Student: The target is the UPF0215 protein ENV36_03595 from a Candidatus Bathyarchaeota archaeon: MFFQRMLQLAAYLKKLQEKLNIESIISIGVDDGKIPPKNLIQRKALLTAVKLKGFSIDNVFLTEITVDGLDATTALIKLLKGKIFDLIFLSGVSFAGFNLIDVKELFNALNKPVIIVADEKPDNLAVKKALKLHFKDWVKRWRIVKKLGRLYRVKIGLYKNPLYFEVSGIHHRKARELIRAFSLFSKAPEPVRIARIIARGLSDY

The starting binder is this nanobody, numbered sequentially along its chain: DVQLQASGGGSVQAGGSLRLSCVASQNILSFGNMGWYRQVPGSQRERVALIGKIFSYYAGSVEGRFTISRDNAKNSIYLQMNNLKPEDSAVYYCRASSDDDYWGQGTQVTVSS

Computed backbone of the complex, before any changes:
Amino acid sequence: MFFQRMLQLAAYLKKLQEKLNIESIISIGVDDGKIPPKNLIQRKALLTAVKLKGFSIDNVFLTEITVDGLDATTALIKLLKGKIFDLIFLSGVSFAGFNLIDVKELFNALNKPVIIVADEKPDNLAVKKALKLHFKDWVKRWRIVKKLGRLYRVKIGLYKNPLYFEVSGIHHRKARELIRAFSLFSKAPEPVRIARIIARGLSDY
Amino acid sequence: DVQLQASGGGSVQAGGSLRLSCVASQNILSFGNMGWYRQVPGSQRERVALIGKIFSYYAGSVEGRFTISRDNAKNSIYLQMNNLKPEDSAVYYCRASSDDDYWGQGTQVTVSS
Repeated sequence: MFFQRMLQLAAYLKKLQEKLNIESIISIGVDDGKIPPKNLIQRKALLTAVKLKGFSIDNVFLTEITVDGLDATTALIKLLKGKIFDLIFLSGVSFAGFNLIDVKELFNALNKPVIIVADEKPDNLAVKKALKLHFKDWVKRWRIVKKLGRLYRVKIGLYKNPLYFEVSGIHHRKARELIRAFSLFSKAPEPVRIARIIARGLSDY
Repeated sequence: DVQLQASGGGSVQAGGSLRLSCVASQNILSFGNMGWYRQVPGSQRERVALIGKIFSYYAGSVEGRFTISRDNAKNSIYLQMNNLKPEDSAVYYCRASSDDDYWGQGTQVTVSS
């Protein structure tokens, strides 16, 4: 029965959150804002990092990154260096178009585990093709994508399609537990969901 | 101010074991993570292991041989080093990270063949 499955899922989630002591975990969720229209003015997009203590918003950090630039990695490192937190959730690696975050560089600079989530299975061959077509520096950008490790899947609640994820500095089994524990109102973990809402809400074009 | 005291180094034959200890002057739960680094003269410090609230990380060269752990009651972290190799010879430093980085004095590990 559907109702019994919902009750079993809720009990599982509560038990997992207690096992993890989730209220003590400080997470960062990262997403970008809307890309501004092409009107011959400087094209910058918002990069938002939301700090959660458990499920409570503790702080929000904001910066701008160049649409289709290569400054997102350095910008995010600068935002987060010296801050107290346990892990980072990223909404993919493509920010403000093809401003790619180098996840290994992020891990090496911050010494914090990084979990990259995506609603859809990444198509890296399509990404490579798009990079070759649109960017003269496509080899440099593609090298960032190639640094990503194995792609994993996790079933979230009663959603038909899985959430896809990659990791840096943390085992995928632990990352799977954290994703499930933090995913309340969508497939996406709450830090990323909230970061998206804030980034889009502040992108006034 | 945070002080870190590293100890447990020494000389050992290849295949042997050592256990490093690092004692902090304050509650280690207040740090974002702690870890062990090592340095051979003329080289940069190399990250060996990290321990945080939700994860442990090991450099590929030591994975399966080294184990990082912590004891919150003793304000300490440990590095259990098994099956030591001559290339593990270095000065080992503990590190605690919060808003600033704090480093211990280091402890020498020497592994003879």

All structures and binding outcomes here are computed predictions rather than laboratory measurements.

The first variant makes two CDR2 swaps, F55P and Y57F. The binder's Phe55 rests against target Pro113 and Ile170, and its Tyr57 against target Phe107. Does this pair tend to improve or spoil binding?

Tutor: It spoils predicted binding badly, and no reliable pose emerges. Proline may distort the loop, or the tyrosine hydroxyl may be missed; the pair cannot separate these. The starting design remains the template, the best so far on which each variant is built.

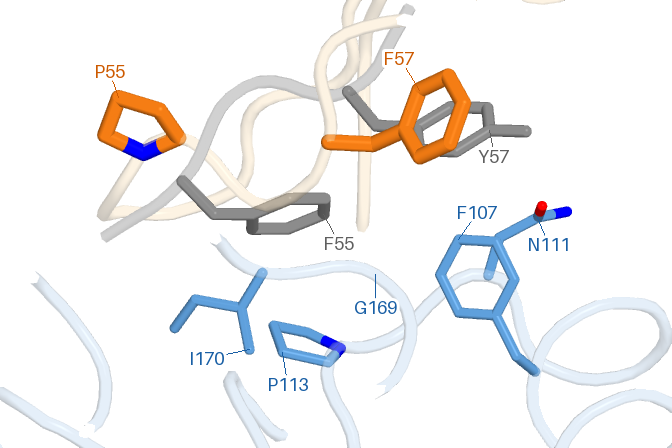
F55P and Y57F beside target Phe107, Pro113 and Ile170, with old side chains gray, new ones orange and target residues blue. These views use one predicted model apiece and draw its polar contacts as dashes; the text goes by what most predictions agree on, which may be fewer bonds.

Student: Asn33 in CDR1 hydrogen-bonds to the backbone of target Asn111, a residue that Leu50 in CDR2 also touches. How do N33T and L50P affect the favourability of binding?

Tutor: It is predicted to go down, so the template stays. Thr33 keeps the bond and the binder's Phe31 backbone gains one to target Lys112, but Pro50 only grazes the target, and framework Arg47 loses its bond to target Asn111. Thinner packing may contribute.

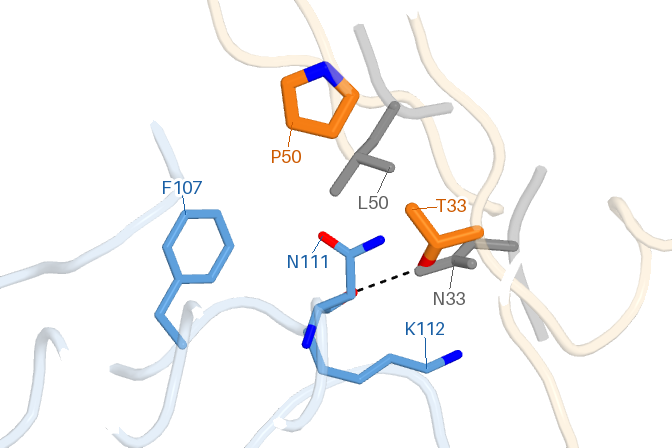
N33T and L50P with target Phe107, Asn111 and Lys112.

Student: Next come G32T in CDR1 and D99E in CDR3. Gly32 just brushes target Asp86 and Lys112, and Asp99 target Gly82 and Ile84. I need a binder at least as good as the template. Does this clear that bar?

Tutor: Yes, it surpasses it in the predictions and becomes the template. Thr32 and Glu99 both lie against target Ile84, so their added carbons may help cover that hydrophobic side chain.

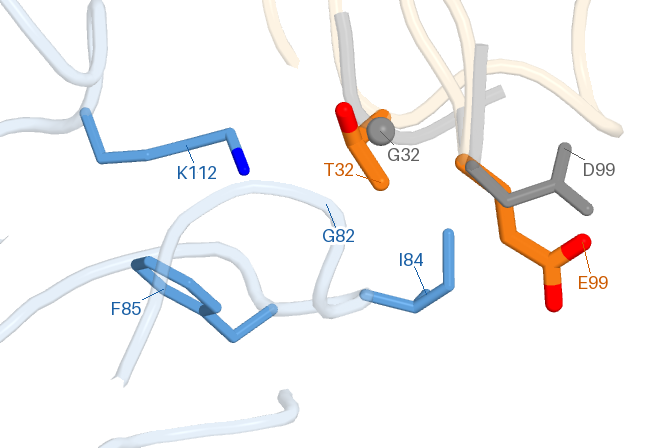
G32T and D99E near target Gly82, Ile84 and Lys112.

Student: Ile54 in CDR2 contacts target Ile25 and Leu87, while Ser98 in CDR3 skims target Gly82 and Ile84. Assume I54V and S98A are introduced. Is binding predicted to drop?

Tutor: No, it is predicted to rise, and both swaps carry forward. Val54 sits against target Ile25 and Leu178, while Ala98 hardly reaches target Ile84. Valine may fit this hydrophobic patch more comfortably, though either swap could be responsible.

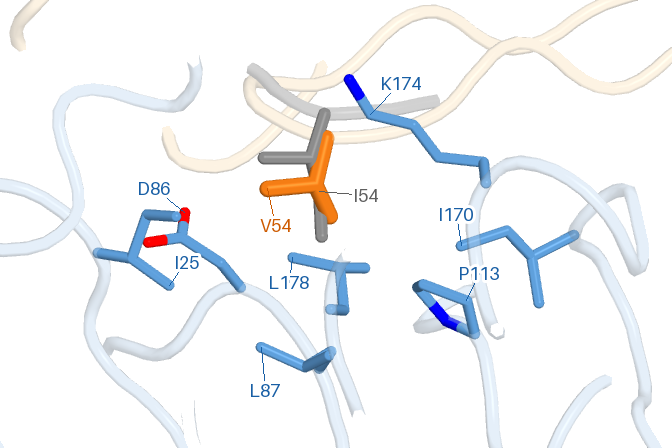
I54V among target Ile25, Leu87 and Leu178.

Student: The binder's Leu50 now contacts target Phe107 and Asn111, and its Tyr57 leans on that same phenylalanine. Say whether L50F with Y57L raises binding.

Tutor: It doesn't; it lowers predicted binding sharply, leaving no trustworthy pose. Perhaps the aromatic and aliphatic side chains cannot trade places around target Phe107. Neither is kept.

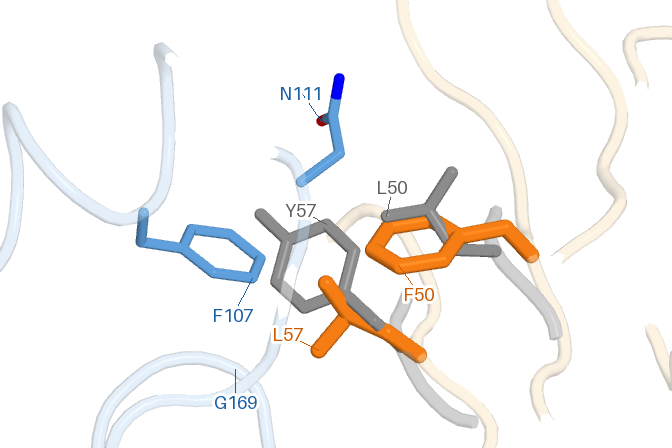
L50F and Y57L around target Phe107 and Asn111.

Student: Ser97 in CDR3 makes no lasting contact with the target. Would S97Q disrupt binding?

Tutor: No, it enhances modelled binding and joins the template. Gln97 hydrogen-bonds to the backbone of target Leu110. The longer side chain probably carries its amide across a gap that serine cannot span.

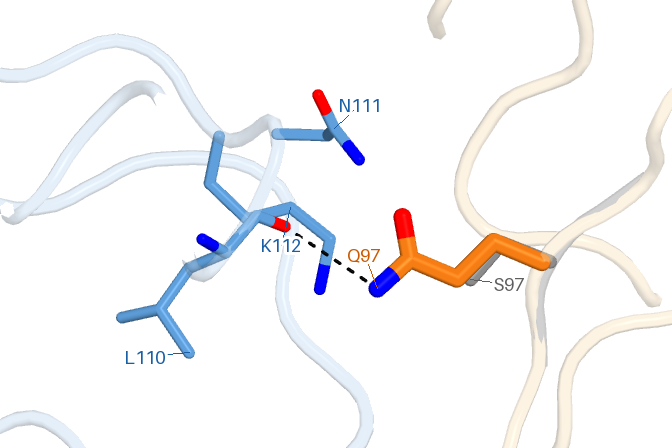
S97Q beside target Leu110, Asn111 and Lys112.

Student: E99D shortens the binder's Glu99, which lies against target Ile84. Does that tend to improve or spoil binding?

Tutor: It seems to do neither in the predictions, so Glu99 stays. Asp99 only skims target Gly82 and Ile84, suggesting that the extra packing matters little. It also hints that Thr32 supplies the earlier gain from G32T and D99E.

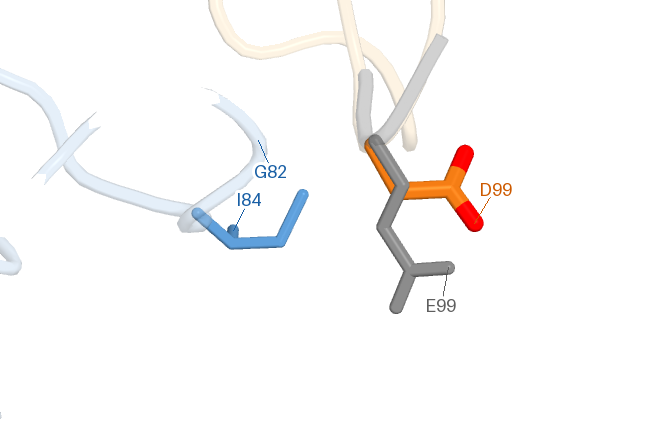
E99D next to target Gly82 and Ile84.

Student: Consider F55N, S56I and D100R. The binder's Phe55 touches target Pro113 and Ile170, while Ser56 in CDR2 and Asp100 in CDR3 have no stable partner on the target. What happens to the favourability of binding?

Tutor: It is computed to go up, and all three enter the template. Asn55 keeps both contacts and adds a hydrogen bond to the backbone of target Gly169, which Ile56 brushes. Arg100 makes no settled contact.

Elsewhere, binder Thr32 bonds to target Lys112, binder Arg47 bonds to the target's Phe107 backbone, and binder Arg95 meets target Asn111. These gains may outweigh a lost salt bridge from binder Lys53 to target Asp86, but no single swap can take the credit.

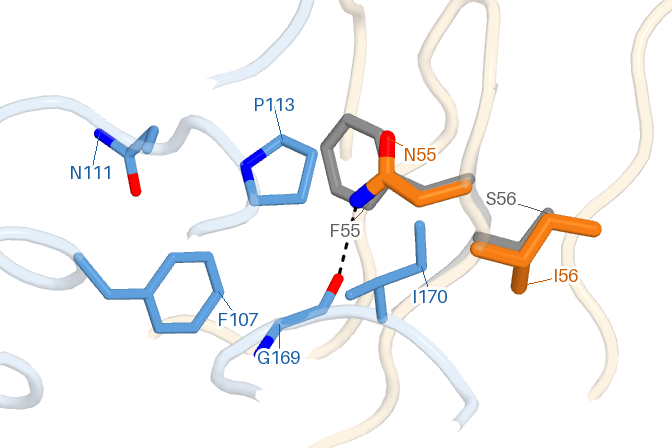
F55N and S56I with target Pro113, Gly169 and Ile170.

Student: The binder's Thr32 touches target Ile84 and bonds to target Lys112, while its Tyr57 meets target Phe107. Is a variant with T32V and Y57G at least as good as the template?

Tutor: No, it is predicted to fall far short. Val32 touches both partners but lacks the bonding hydroxyl, and Gly57 loses hold of the target. The binder's Tyr37 and Arg95 also lose interactions with target Asn111, and its Arg47 loses the backbone bond. Removing the ring may loosen this whole region.

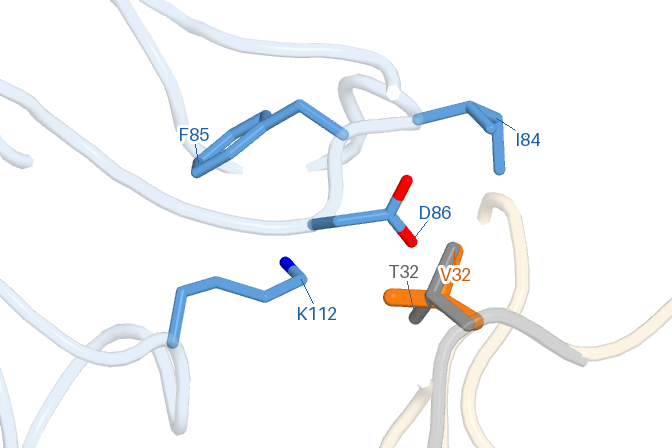
T32V near target Ile84 and Lys112.

Student: Assume T32I, N33Q and V54E are introduced. In the template, Thr32 meets target Ile84 and Lys112, Asn33 bonds to the target's Asn111 backbone, and Val54 contacts target Ile25 and Leu178. Is binding predicted to drop?

Tutor: Yes, steeply, and the binder cannot be placed with confidence. Burying a charged glutamate among hydrophobic side chains is a plausible cost, though the CDR1 swaps may also break hydrogen bonds. The template stands.

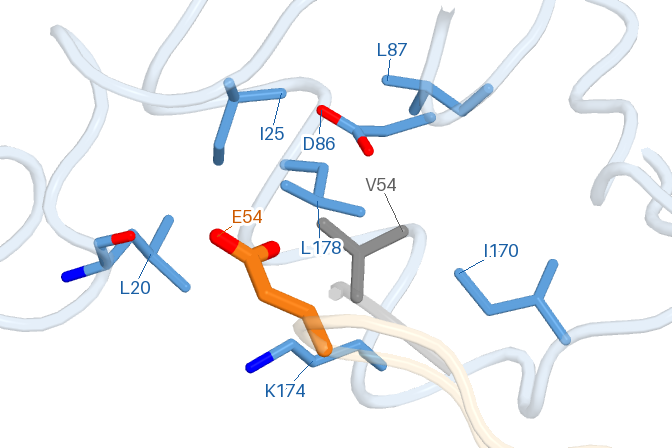
V54E, laid onto the template's pose, among target Ile25, Leu87 and Leu178.

Student: N33Y and V54S also replace the asparagine bonded to target Asn111 and the valine against target Ile25 and Leu178. Say whether they raise binding.

Tutor: They don't; expected binding is much lower, and both are discarded. With no dependable pose, I can only infer that tyrosine may be too bulky, or serine too small and polar for the hydrophobic patch.

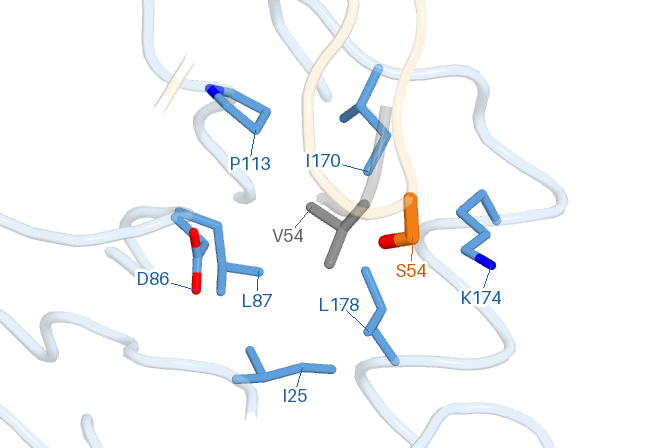
V54S, overlaid on the template's pose, with target Ile25, Leu87 and Leu178.

Student: Would T32L, N33T and E99L disrupt binding? The binder's Thr32 and Glu99 share target Ile84, while Thr32 and Asn33 bond to target Lys112 and Asn111 respectively.

Tutor: Yes, predicted binding is severely disrupted, with no convincing pose, so none is kept. Threonine at 33 holds the backbone bond in an earlier variant, so suspicion leans toward the leucines, which remove a hydroxyl and a charge.

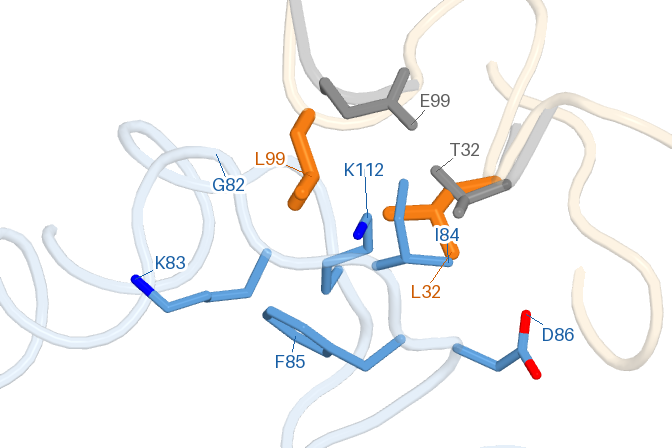
T32L and E99L, placed on the template's pose, near target Ile84 and Lys112.

Student: T32N changes that same threonine beside target Ile84 and Lys112. N55W replaces the asparagine that touches target Pro113 and Ile170 and bonds to target Gly169. Do they tend to improve or spoil binding?

Tutor: They spoil modelled binding considerably, and the template stays. Both new residues keep the packing but lose the original hydrogen bonds. Trp55 bonds to the backbone of target Asp86 instead, and binder Lys53 regains its salt bridge. However, binder Leu50 comes away from target Phe107 and Asn111, and binder Arg47 loses its backbone bond. The large indole may shift the binder's seating.

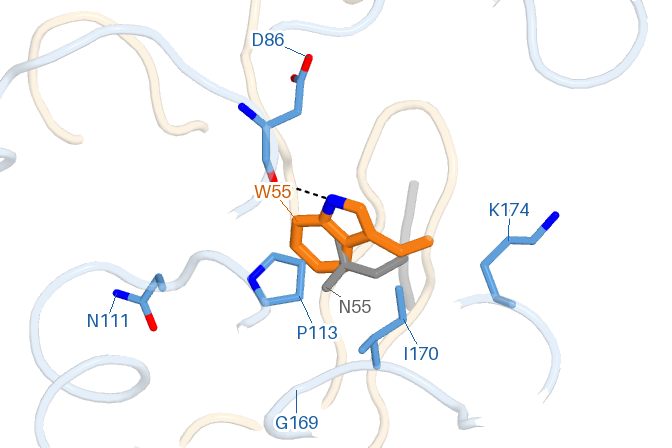
N55W with target Asp86, Pro113, Gly169 and Ile170.

Student: The binder's Leu50 sits against target Phe107 and Asn111. How does L50F alone affect the favourability of binding?

Tutor: It goes down in the predictions, so leucine stays. Phe50 touches the same residues, but binder Arg47 loses its bond to the target's Phe107 backbone. The ring probably crowds a space that suits leucine.

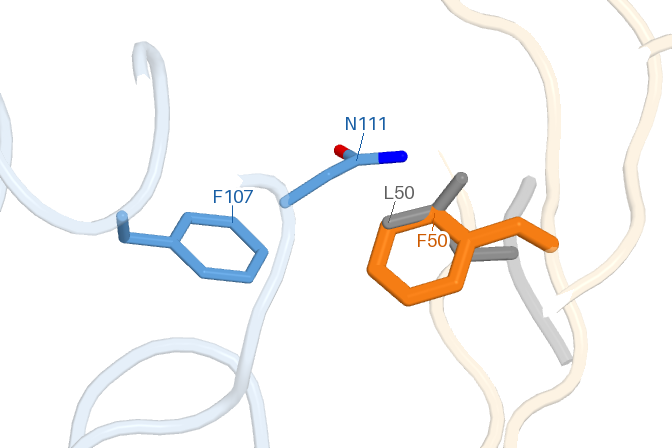
L50F beside target Phe107 and Asn111.

Student: The binder's Tyr57 rests on target Phe107, and its Glu99 on target Ile84. Does a variant with Y57L and E99S at least match the template?

Tutor: No, its predicted binding falls far below. Leu57 reaches target Phe107 and Gly169, while Ser99 makes only glancing contact. Hydrogen bonds disappear from binder Thr32 to target Lys112, and from binder Arg47 to target Phe107 and Asn108. The tyrosine, the acid or both may help position the binder for those bonds.

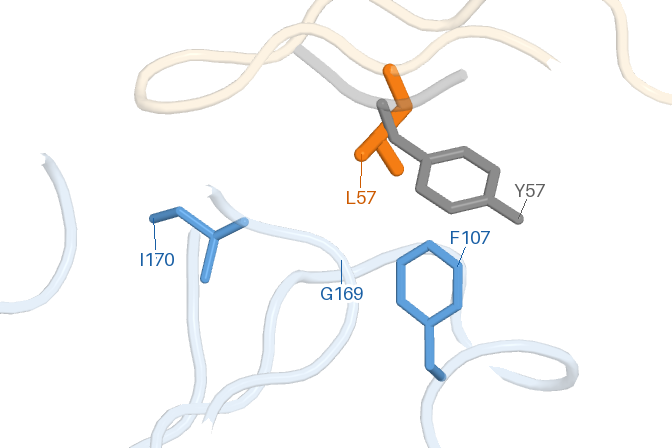
Y57L near target Phe107, Gly169 and Ile170.

Student: The binder's Val54 lies against target Ile25 and Leu178, and its Ile56 just reaches target Gly169. Assume V54D and I56G are introduced. Is binding predicted to drop?

Tutor: Yes, it is predicted to drop heavily, with no credible pose, and the template is unchanged. Aspartate would put a charge into the hydrophobic patch, which fits the poor showing of the variants with glutamate or serine there. Glycine may also make the loop too flexible, so the blame could be shared.

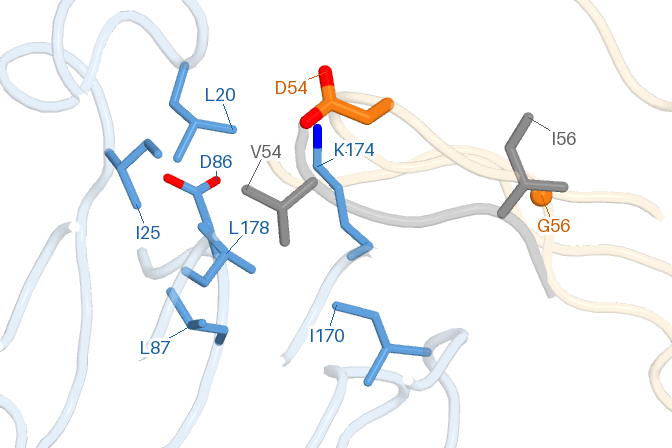
V54D and I56G, laid onto the template's pose, with target Ile25, Leu87, Ile170 and Leu178.

Student: The binder's Ile56 grazes target Gly169, and its Glu99 contacts target Ile84. Say whether I56H with E99I raises binding.

Tutor: It doesn't; it lowers computed binding by a large margin, so neither swap is adopted. His56 and Ile99 make much the same contacts as the residues they replace, which leaves the drop unexplained.

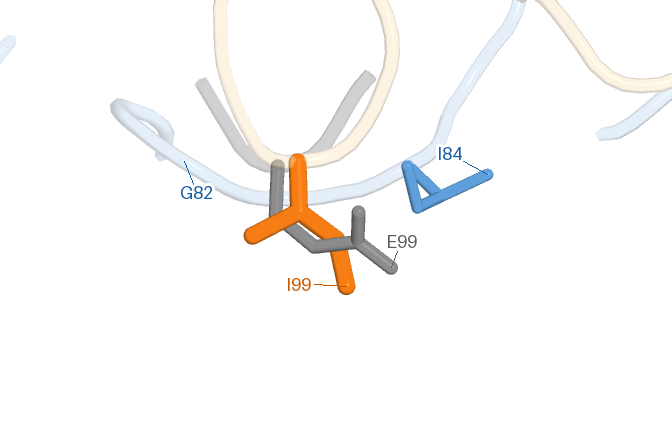
E99I next to target Gly82 and Ile84.

Student: Which design comes out best overall?

Tutor: The template carrying G32T, I54V, F55N, S56I, S97Q, S98A, D99E and D100R. It is predicted to bind far better than the starting nanobody, with a confidently modelled interface. Its sequence is: DVQLQASGGGSVQAGGSLRLSCVASQNILSFTNMGWYRQVPGSQRERVALIGKVNIYYAGSVEGRFTISRDNAKNSIYLQMNNLKPEDSAVYYCRAQAERDYWGQGTQVTVSS

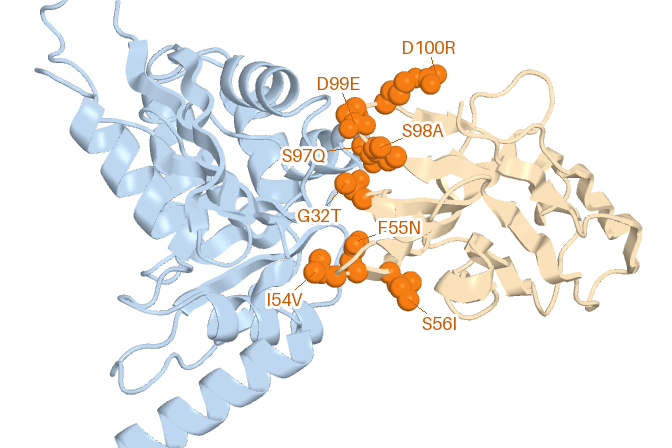
The whole final complex, with the target pale blue, the binder pale orange and the side chains that differ from the start as orange spheres.

Student: What does this target want from a binder?

Tutor: The predictions favour a network of hydrogen bonds around the target's stretch from Phe107 to Lys112. The binder's Asn33, Tyr37 and Arg47 converge on target Asn111, with Arg47 also bonding to target Phe107 and Asn108. Glutamine at binder position 97 reaches the target's Leu110 backbone, the one gain traced to a single swap. Threonine at 32 offers both a hydroxyl for target Lys112 and packing for target Ile84.

Around that network, they favour side chains of fitting size: leucine at 50 and tyrosine at 57 against target Phe107, a compact hydrophobic valine at 54 against target Ile25 and Leu178, and asparagine at 55, which touches target Pro113 and Ile170 while bonding to the target's Gly169 backbone. Either acid serves at 99.

They disfavour phenylalanine at 50. They also point away from polar or charged residues at 54, proline at 50 or 55, tryptophan at 55, replacing the binder's Thr32, Asn33 or Tyr57, and removing the acid at 99. Those warnings are less certain, because each comes from variants with several swaps at once.